Mutating an antibody Fv against a DUF1801 protein

The target is a DUF1801 domain-containing protein from Paenibacillus. The binder, an antibody Fv, sits on a site made of helices and adjoining loops.

Target sequence: MHEAVAEYVGNLKPHHKRAVLLLRELVLERLPHAEEGFGHGFPLYRLRREPVVGIAHRKKGLMLYIMRPELVASYSDRLAGQLDGKSCICLKRAGKPLRDDLFPVIEEMLLAL

Starting design: VH: QVQLQQSGPGLVKPSGTLSLTCAVSGASISILYWYSWVRQSPGRGLEWIGGILYSGYTNYSPSLKSRVTMSVDQPKNQFSLHLTSVTAADTAVYYCARVRISEVYWGQGTLVTVSS VL: DIQLTQSPSSLSVSVGDRVTITCRASQAIKYYLAWYQQKPGKAPKLLLYAADFLKSGVPSRFSGSGSGTDFTLTISSLQPEDFATYYCQHQGLTYFFGGGTKVEIK

Predicted structure:
């Protein structure tokens, strides 16, 4: 685990930490060639030095960024209204369970990057 | 230590249903793994049948999709394969597997013979 | 559907030989390819994943290369325990196997 990512997750409340770590595991498993880093205040994943994925805990909730807006748009119907902008998918809101029912869709998008 | 233990009948009549169960020990069924079935017959090599996620989401081989059903039983920590309308071409060793890109755990294999 | 074509289907080799097995995908699959070793009566064993990542505990004489459609498994110096059948597998939404390559003693 990248040092800045470890610090980021270590500062999260336990239930937020578990959700971020689960999403991180999914991303790393599906993008084994991705380089883990940290940028803009959150874990950031690069292919060939270009950012492709971000994982951010925000006030609004747990966010997954997929830095391919055209790819994200092609899945909009299957994301069930969880899109926030062109590249951001809300996977958890405060007081609600993690949307792990969307993991198959996220897996498809990750494999397409 | 994660182990996969297969069970189910080794003999099935033509036109019947092949049914196998895989019990997982040493870990709970996890969203991060596919729970998959693979078979191997003497003329075909290894054939991926399909997989199921913790949530019940399935992905099946297109050539078998019309005859395959998979299920997961989270309380029992088990997952299962059903293949309908079997013929002699379905005679094979069947393996269950717990699968990530970087890691695979296999069941012991079950020879299933389709015979009258 | 992704189809994987392995070549050769079999080869006869001696201990110490350099062995090269190829796998060709019917369409580009990036680096999402695994290599397995299988001995008679046993489940397949994962050797390499994502084209070139060596599974922990697998000897360093095994290596993988390729991306897109053309992939290679190399055994730099064959050992007696390496006589087996080798399979490639797509690691995408579907997990189709190649036809296998039987590596036999000469």
């Amino acid at each position: 685990m990248h040092e800045a990512v470890a610090e980021y997750v270590g500062n999260l409340k336990p239930h937020h930490k578990r959700a971020v770590l689960l999403l991180r595991e999914l991303v790393l498993e599906r993008l084994p060639h991705a380089e883990e880093g940290f940028g803009h205040g959150f874990p950031l994943y690069r292919l060939r030095r270009e950012p492709v994925v971000g994982i951010a805990h925000r006030k609004k909730g747990l966010m997954l960024y997929i830095m391919r807006p055209e790819l994200v748009a092609s899945y909009s119907d299957r994301l069930a209204g969880q899109l926030d902008g062109k590249s951001c998918i809300c996977l958890k809101r405060a007081g609600k369970p993690l949307r792990d029912d969307l993991f198959p869709v996220i897996e498809e998008m990750l494999l397409a990057l | 230590q994660v182990q996969l233990q297969q069970s189910g009948p080794g003999l099935v009549k033509p036109s019947g249903t092949l049914s196998l169960t895989c019990a997982v020990s040493g870990a709970s069924i996890s969203i991060l793994y596919w729970y998959s079935w693979v078979r191997q017959s003497p003329g075909r090599g290894l054939e991926w049948i399909g997989g199921i996620l913790y949530s019940g989401y399935t992905n099946y081989s297109p050539s078998l999709k019309s005859r395959v059903t998979m299920s997961v039983d989270q309380p029992k920590n088990q997952f299962s394969l059903h293949l309908t309308s079997v013929t002699a071409a379905d005679t094979a060793v069947y393996y269950c597997a717990r699968v990530r890109i970087s890691e695979v755990y296999w069941g012991q294999g079950t020879l299933v013979t389709v015979s009258s | 559907d992704i189809q994987l074509t392995q070549s050769p289907s079999s080869l006869s080799v001696s201990v110490g030989d350099r062995v090269t097995i190829t796998c060709r995908a019917s369409q580009a699959i990036k680096y999402y390819l695994a290599w397995y070793q299988q001995k008679p009566g046993k489940a397949p064993k994962l050797l390499l994943y994502a084209a070139d990542f060596l599974k922990s505990g697998v000897p360093s004489r095994f290596s993988g290369s390729g991306s897109g459609t053309d992939f290679t498994l190399t055994i730099s110096s064959l050992q007696p325990e390496d006589f087996a059948t080798y399979y490639c597998q797509h690691q995408g939404l579907t997990y189709f196997f190649g036809g296998g390559t039987k590596v036999e003693i000469k």

All structures and verdicts on binding here come from computation, not measurement. Numbering is sequential along each chain. Each mutant is compared with the baseline, the best design so far, and its mutations carry forward only if it improves on that baseline.

1. Problem: Would you expect heavy-chain S102G + light-chain Y31L + light-chain F53R to help engage the target? Solution: No, predicted engagement suffers greatly. In CDR-H3, glycine loses serine's hydrogen bonds to target E29. The new CDR-L1 leucine and CDR-L2 arginine still reach target H33, arginine with a hydrogen bond, but neither packs against target P32 as the aromatic rings did. Any of these losses could matter.

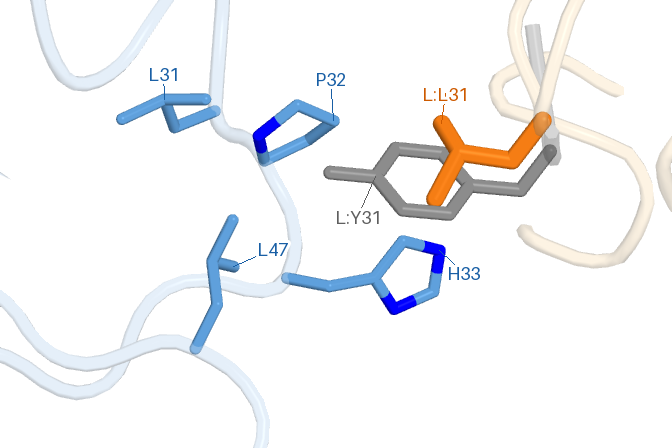
Light-chain Y31L beside target P32 and H33, with the old side chain gray, the new one orange and target residues blue. Only one of the repeated predictions is pictured each time, with dashes for its possible hydrogen bonds; the discussion ignores those that don't recur across predictions.

2. Problem: Would light-chain K30Y be a gain or a loss for binding? Solution: A large predicted loss. This CDR-L1 lysine hydrogen-bonds to the backbone of target L111, A112 and L113, whereas the mutant cannot be placed reliably. A flexible, positive side chain probably suits the carbonyls at this helix end better than a bulky ring.

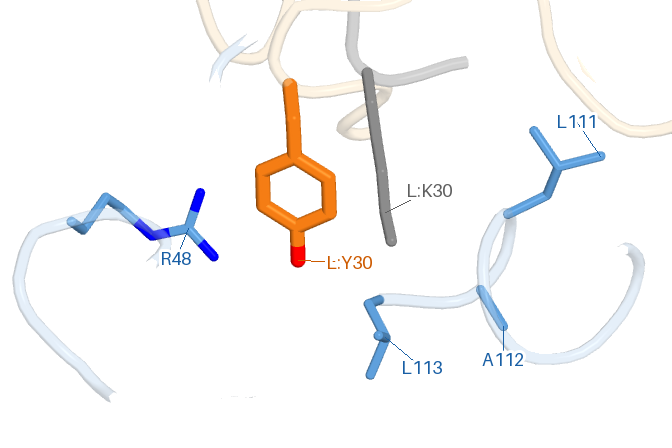
Light-chain K30Y near target L111, A112 and L113.

3. Problem: Is heavy-chain Y57F tolerated without loss of affinity? Solution: No, predicted affinity falls. This CDR-H2 ring rests against target P104 with or without its hydroxyl, so the contacts do not explain the decline.

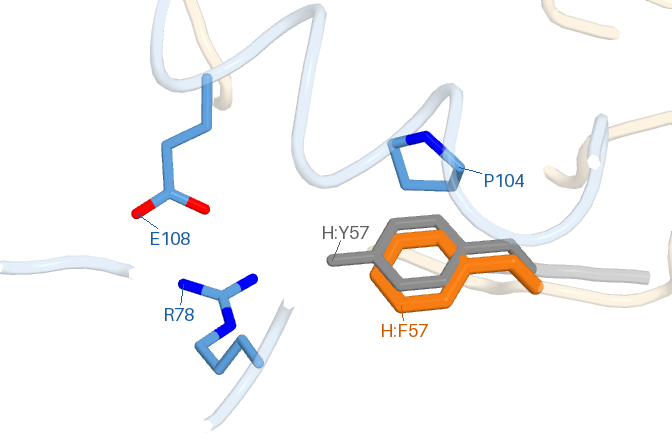
Heavy-chain Y57F with target R78, P104 and E108.

4. Problem: Should heavy-chain R100F + light-chain Y32R + light-chain L93H help engagement? Solution: No, they are expected to hinder it severely. They replace the CDR-H3 arginine that forms salt bridges with target E25 and E29, the CDR-L1 tyrosine bonded to target R30's backbone, and the CDR-L3 leucine lying against target E108 and L111. The mutant's position is uncertain, and no single mutation can be blamed.

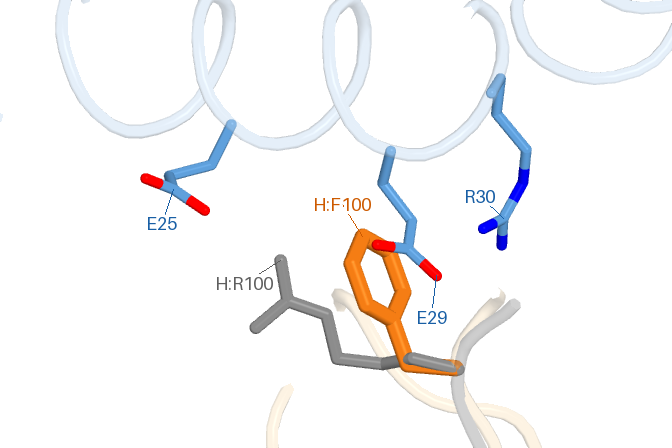
Heavy-chain R100F, overlaid on the baseline pose, near target E25, E29 and R30.

5. Problem: Would light-chain K30R + Y32P be a gain or a loss? Solution: A large loss in computed binding. Of lysine's backbone hydrogen bonds, arginine keeps only that to target A112. Proline still touches target L111 but has no hydrogen to donate to target R30's backbone, and may also distort CDR-L1.

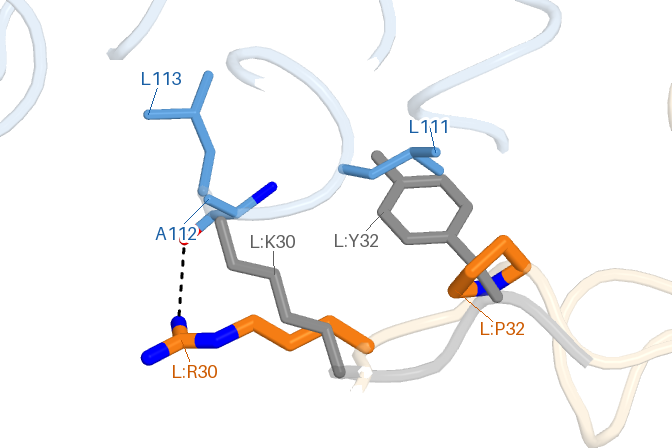
Light-chain K30R + Y32P near target L111, A112 and L113, with the old binder overlaid on the new pose.

6. Problem: Is heavy-chain R100H + light-chain Y32F + light-chain F53P tolerated? Solution: No, modelled affinity drops sharply, and no dependable arrangement emerges. Histidine is mostly uncharged, phenylalanine lacks the hydroxyl for target R30's backbone, and proline replaces the ring covering target P32 and H33. Their effects cannot be separated.

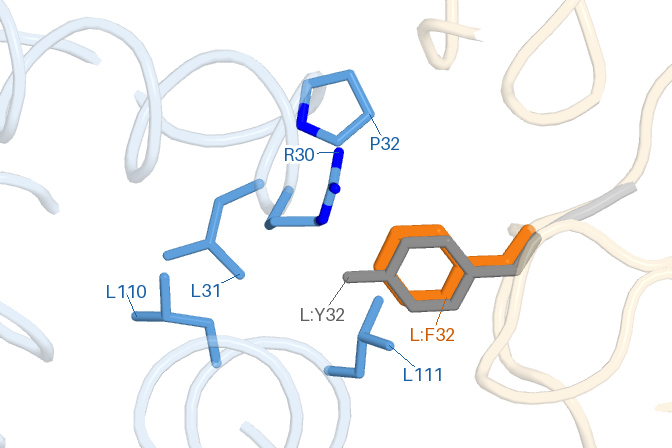
Light-chain Y32F, overlaid on the baseline pose, near target R30 and L111.

7. Problem: Would you expect light-chain L93R to help? Solution: No, predicted binding is far weaker. Arginine gains a salt bridge to target E108 but gives up leucine's packing against target L111, whose backbone also loses its bond to light-chain K30. Nonpolar contact seems worth more here than a charge pair.

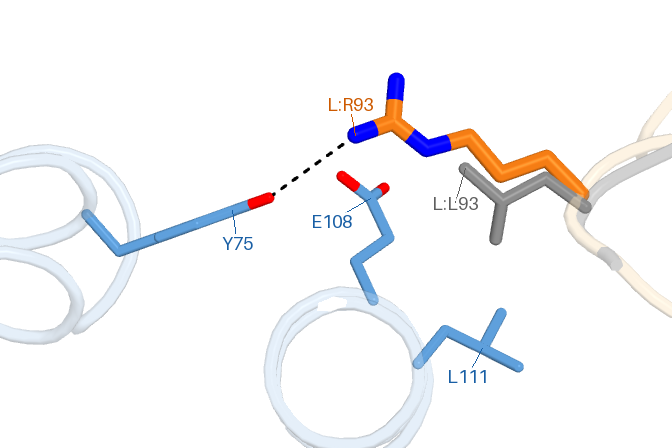
Light-chain L93R beside target E108 and L111.

8. Problem: Would heavy-chain Y57M + light-chain Y32I be a gain or a loss? Solution: A large predicted loss, with the binder's placement left in doubt. Methionine replaces the ring against target P104, and isoleucine's side chain cannot hydrogen-bond to target R30's backbone. Either change could be responsible.

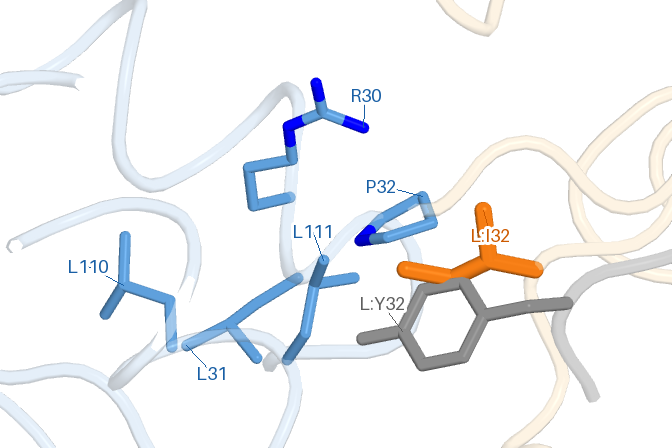
Light-chain Y32I near target R30, P32 and L111.

9. Problem: Is heavy-chain S102T tolerated without loss of affinity? Solution: No, predicted affinity falls steeply. Serine holds target E29 through backbone and side-chain hydrogen bonds. Threonine keeps a hydroxyl, but its extra methyl may upset that geometry, though the mutant yields no trustworthy structure to check.

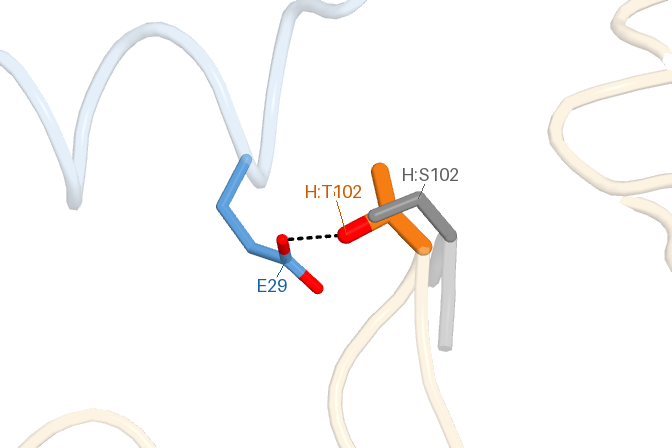
Heavy-chain S102T beside target E29.

10. Problem: Should heavy-chain I31V + heavy-chain R100M + light-chain Y95K help engagement? Solution: Yes, they are predicted to help, and this mutant becomes the baseline. In CDR-H1, valine keeps contact with target L22 and F103 and adds D100, while neighboring heavy-chain L32 gains a backbone hydrogen bond to target R30. Methionine still lies against target E29, so arginine's salt bridges appear dispensable. Light-chain position 95 makes no consistent contact before or after. Which mutation supplies the gain is unresolved.

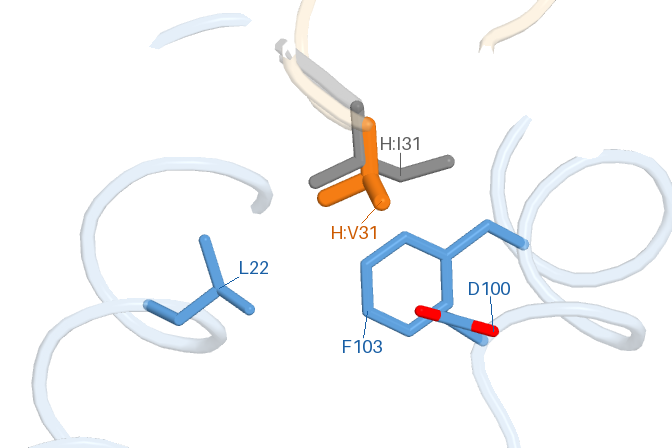
Heavy-chain I31V among target L22, D100 and F103.

11. Problem: Would heavy-chain I101L + light-chain L93G be a gain or a loss? Solution: A large loss in modelled binding. The CDR-H3 leucine retains isoleucine's contacts with target E29 and R30 and adds P32. Glycine, however, only grazes target L111, where light-chain L93 covered target E107, E108 and L111. That lost packing is the likelier cause, although it is not isolated.

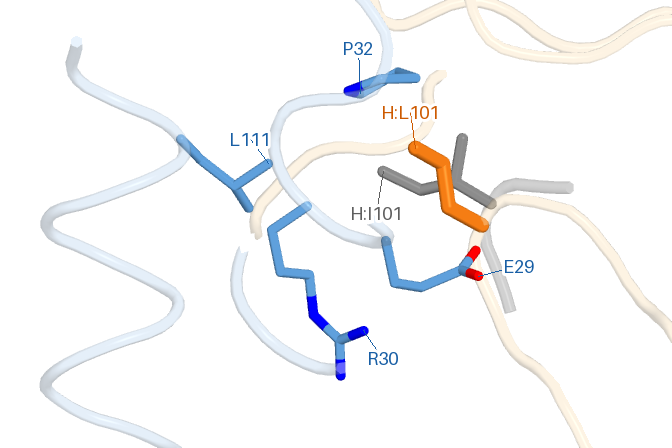
Heavy-chain I101L near target E29, R30 and P32.

12. Problem: Is light-chain F53L tolerated? Solution: Yes, and predicted affinity even improves, so the mutation joins the baseline. Leucine sits against target P32 and H33 just as phenylalanine did. It may fit this loop more comfortably, but the contacts show no clear reason.

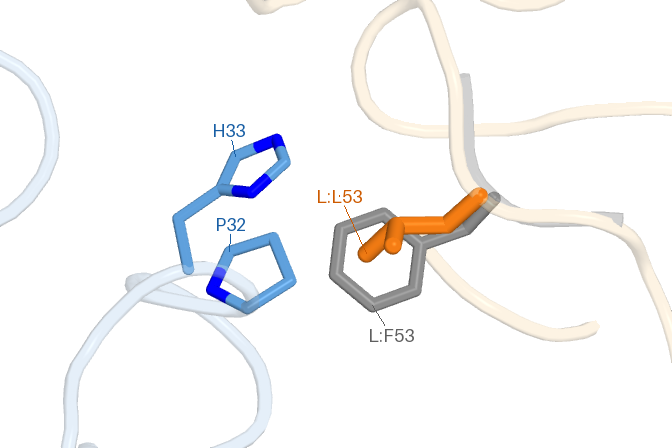
Light-chain F53L beside target P32 and H33.

13. Problem: Would you expect heavy-chain L53V + Y54R to help? Solution: Yes, computed binding improves, and both enter the baseline. Valine gives up most of leucine's contact with target P104, while arginine forms a salt bridge to target D100 where tyrosine had no stable partner. Elsewhere in CDR-H2, heavy-chain S55 now meets target D101, and heavy-chain Y57 hydrogen-bonds to target R78. The charge pair plausibly helps, but the smaller valine may also let the loop settle.

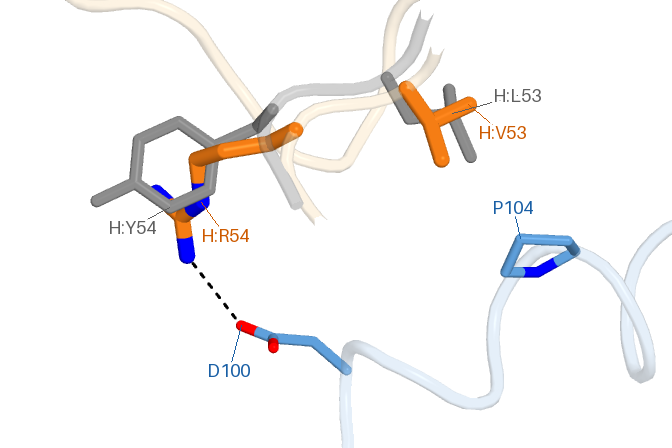
Heavy-chain L53V + Y54R near target D100 and P104.

14. Problem: Would heavy-chain L32T + light-chain Y32H + light-chain L53V be a gain or a loss? Solution: A predicted loss. Threonine gains a hydrogen bond to target E25 but leaves target L26 and F103. Histidine bonds to the target backbone at L111 instead of R30, and valine loses target P32 and only brushes H33. The new polar contacts apparently fail to repay the lost packing.

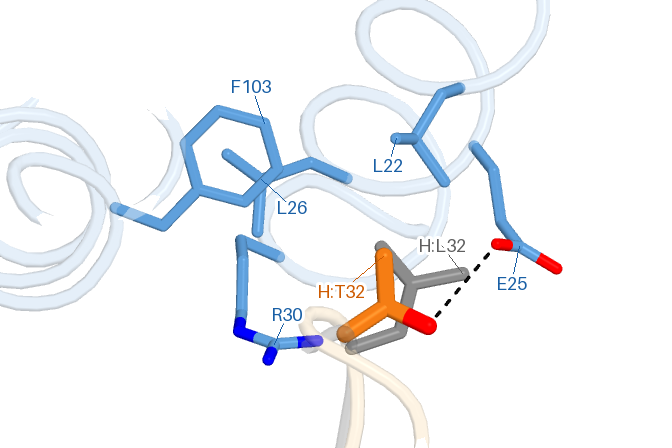
Heavy-chain L32T among target L22, E25, L26, R30 and F103.

15. Problem: Is heavy-chain I101T + light-chain L53K tolerated? Solution: Yes, with predicted affinity about unchanged, so the baseline stays. Threonine keeps the backbone hydrogen bond to target E29 and trades packing against target R30 for further bonding to E29. Lysine keeps target H33 but loses P32. The changes may each be minor, or may cancel.

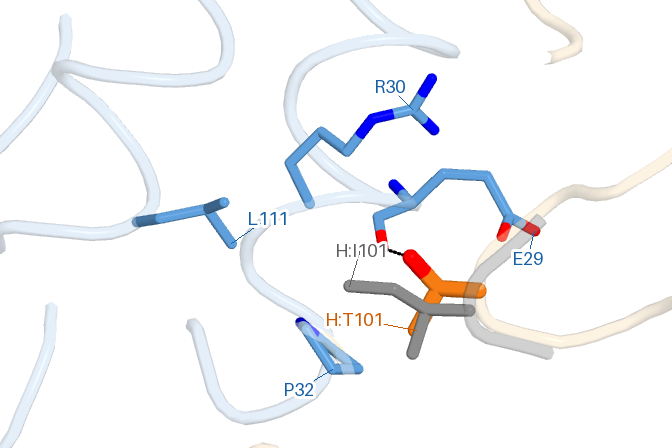
Heavy-chain I101T near target E29, R30 and P32.

16. Problem: Would you expect heavy-chain S102Y to help engagement? Solution: No, it is predicted to hinder it. Tyrosine leans against target E29 without serine's hydrogen bonds, and heavy-chain I101 shifts from target R30 to E29 and P32. Bulk seems a poor substitute for serine's close polar fit.

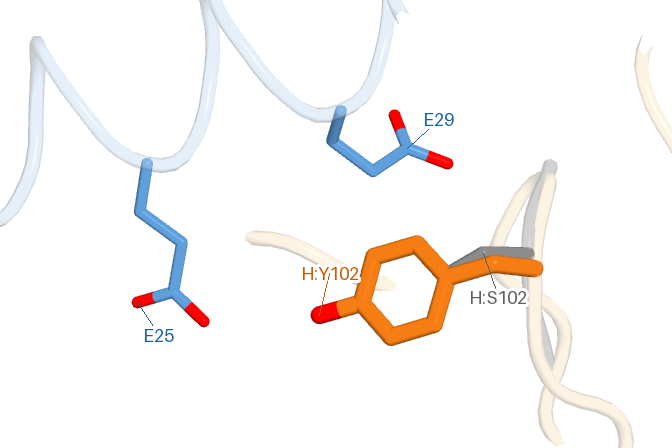
Heavy-chain S102Y beside target E25 and E29.

The best design is mutant 13, predicted to bind far better than the start. It carries heavy-chain I31V + L53V + Y54R + R100M and light-chain F53L + Y95K.

Final design: VH: QVQLQQSGPGLVKPSGTLSLTCAVSGASISVLYWYSWVRQSPGRGLEWIGGIVRSGYTNYSPSLKSRVTMSVDQPKNQFSLHLTSVTAADTAVYYCARVMISEVYWGQGTLVTVSS VL: DIQLTQSPSSLSVSVGDRVTITCRASQAIKYYLAWYQQKPGKAPKLLLYAADLLKSGVPSRFSGSGSGTDFTLTISSLQPEDFATYYCQHQGLTKFFGGGTKVEIK

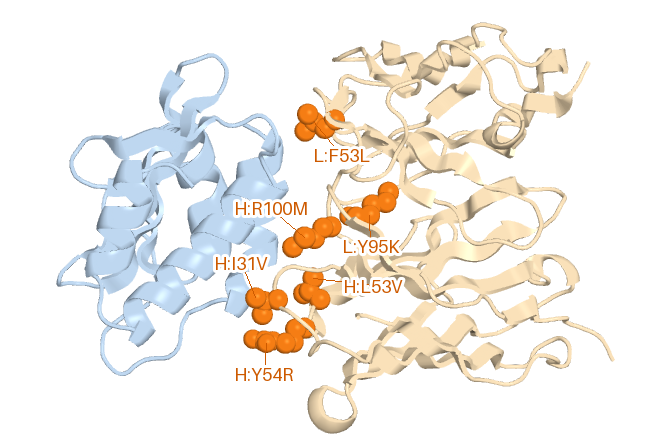
The final complex, with the target pale blue, the binder pale orange and side chains that differ from the start as orange spheres.

Against this target, the predictions favor nonpolar packing supported by well-placed hydrogen bonds. On the heavy chain, that means V31 and L32 against target L22 and F103, tyrosine at 57 over target P104, and serine at 102 for target E29. Arginine at 54, facing target D100, and methionine at 100 are favored only as parts of combinations. Heavy-chain W34 bonds to target E107, but its importance is untested.

On the light chain, they favor lysine at 30 by the target's C-terminus, leucine at 53 against target P32 and H33, and leucine at 93 against target E108 and L111. Tyrosine at 32 also looks worth keeping for its bond to target R30, although every replacement comes with other mutations. The predictions argue against enlarging heavy-chain S102, removing the hydroxyl of heavy-chain Y57, putting tyrosine at light-chain 30, or exchanging the packing of light-chain L93 for a salt bridge.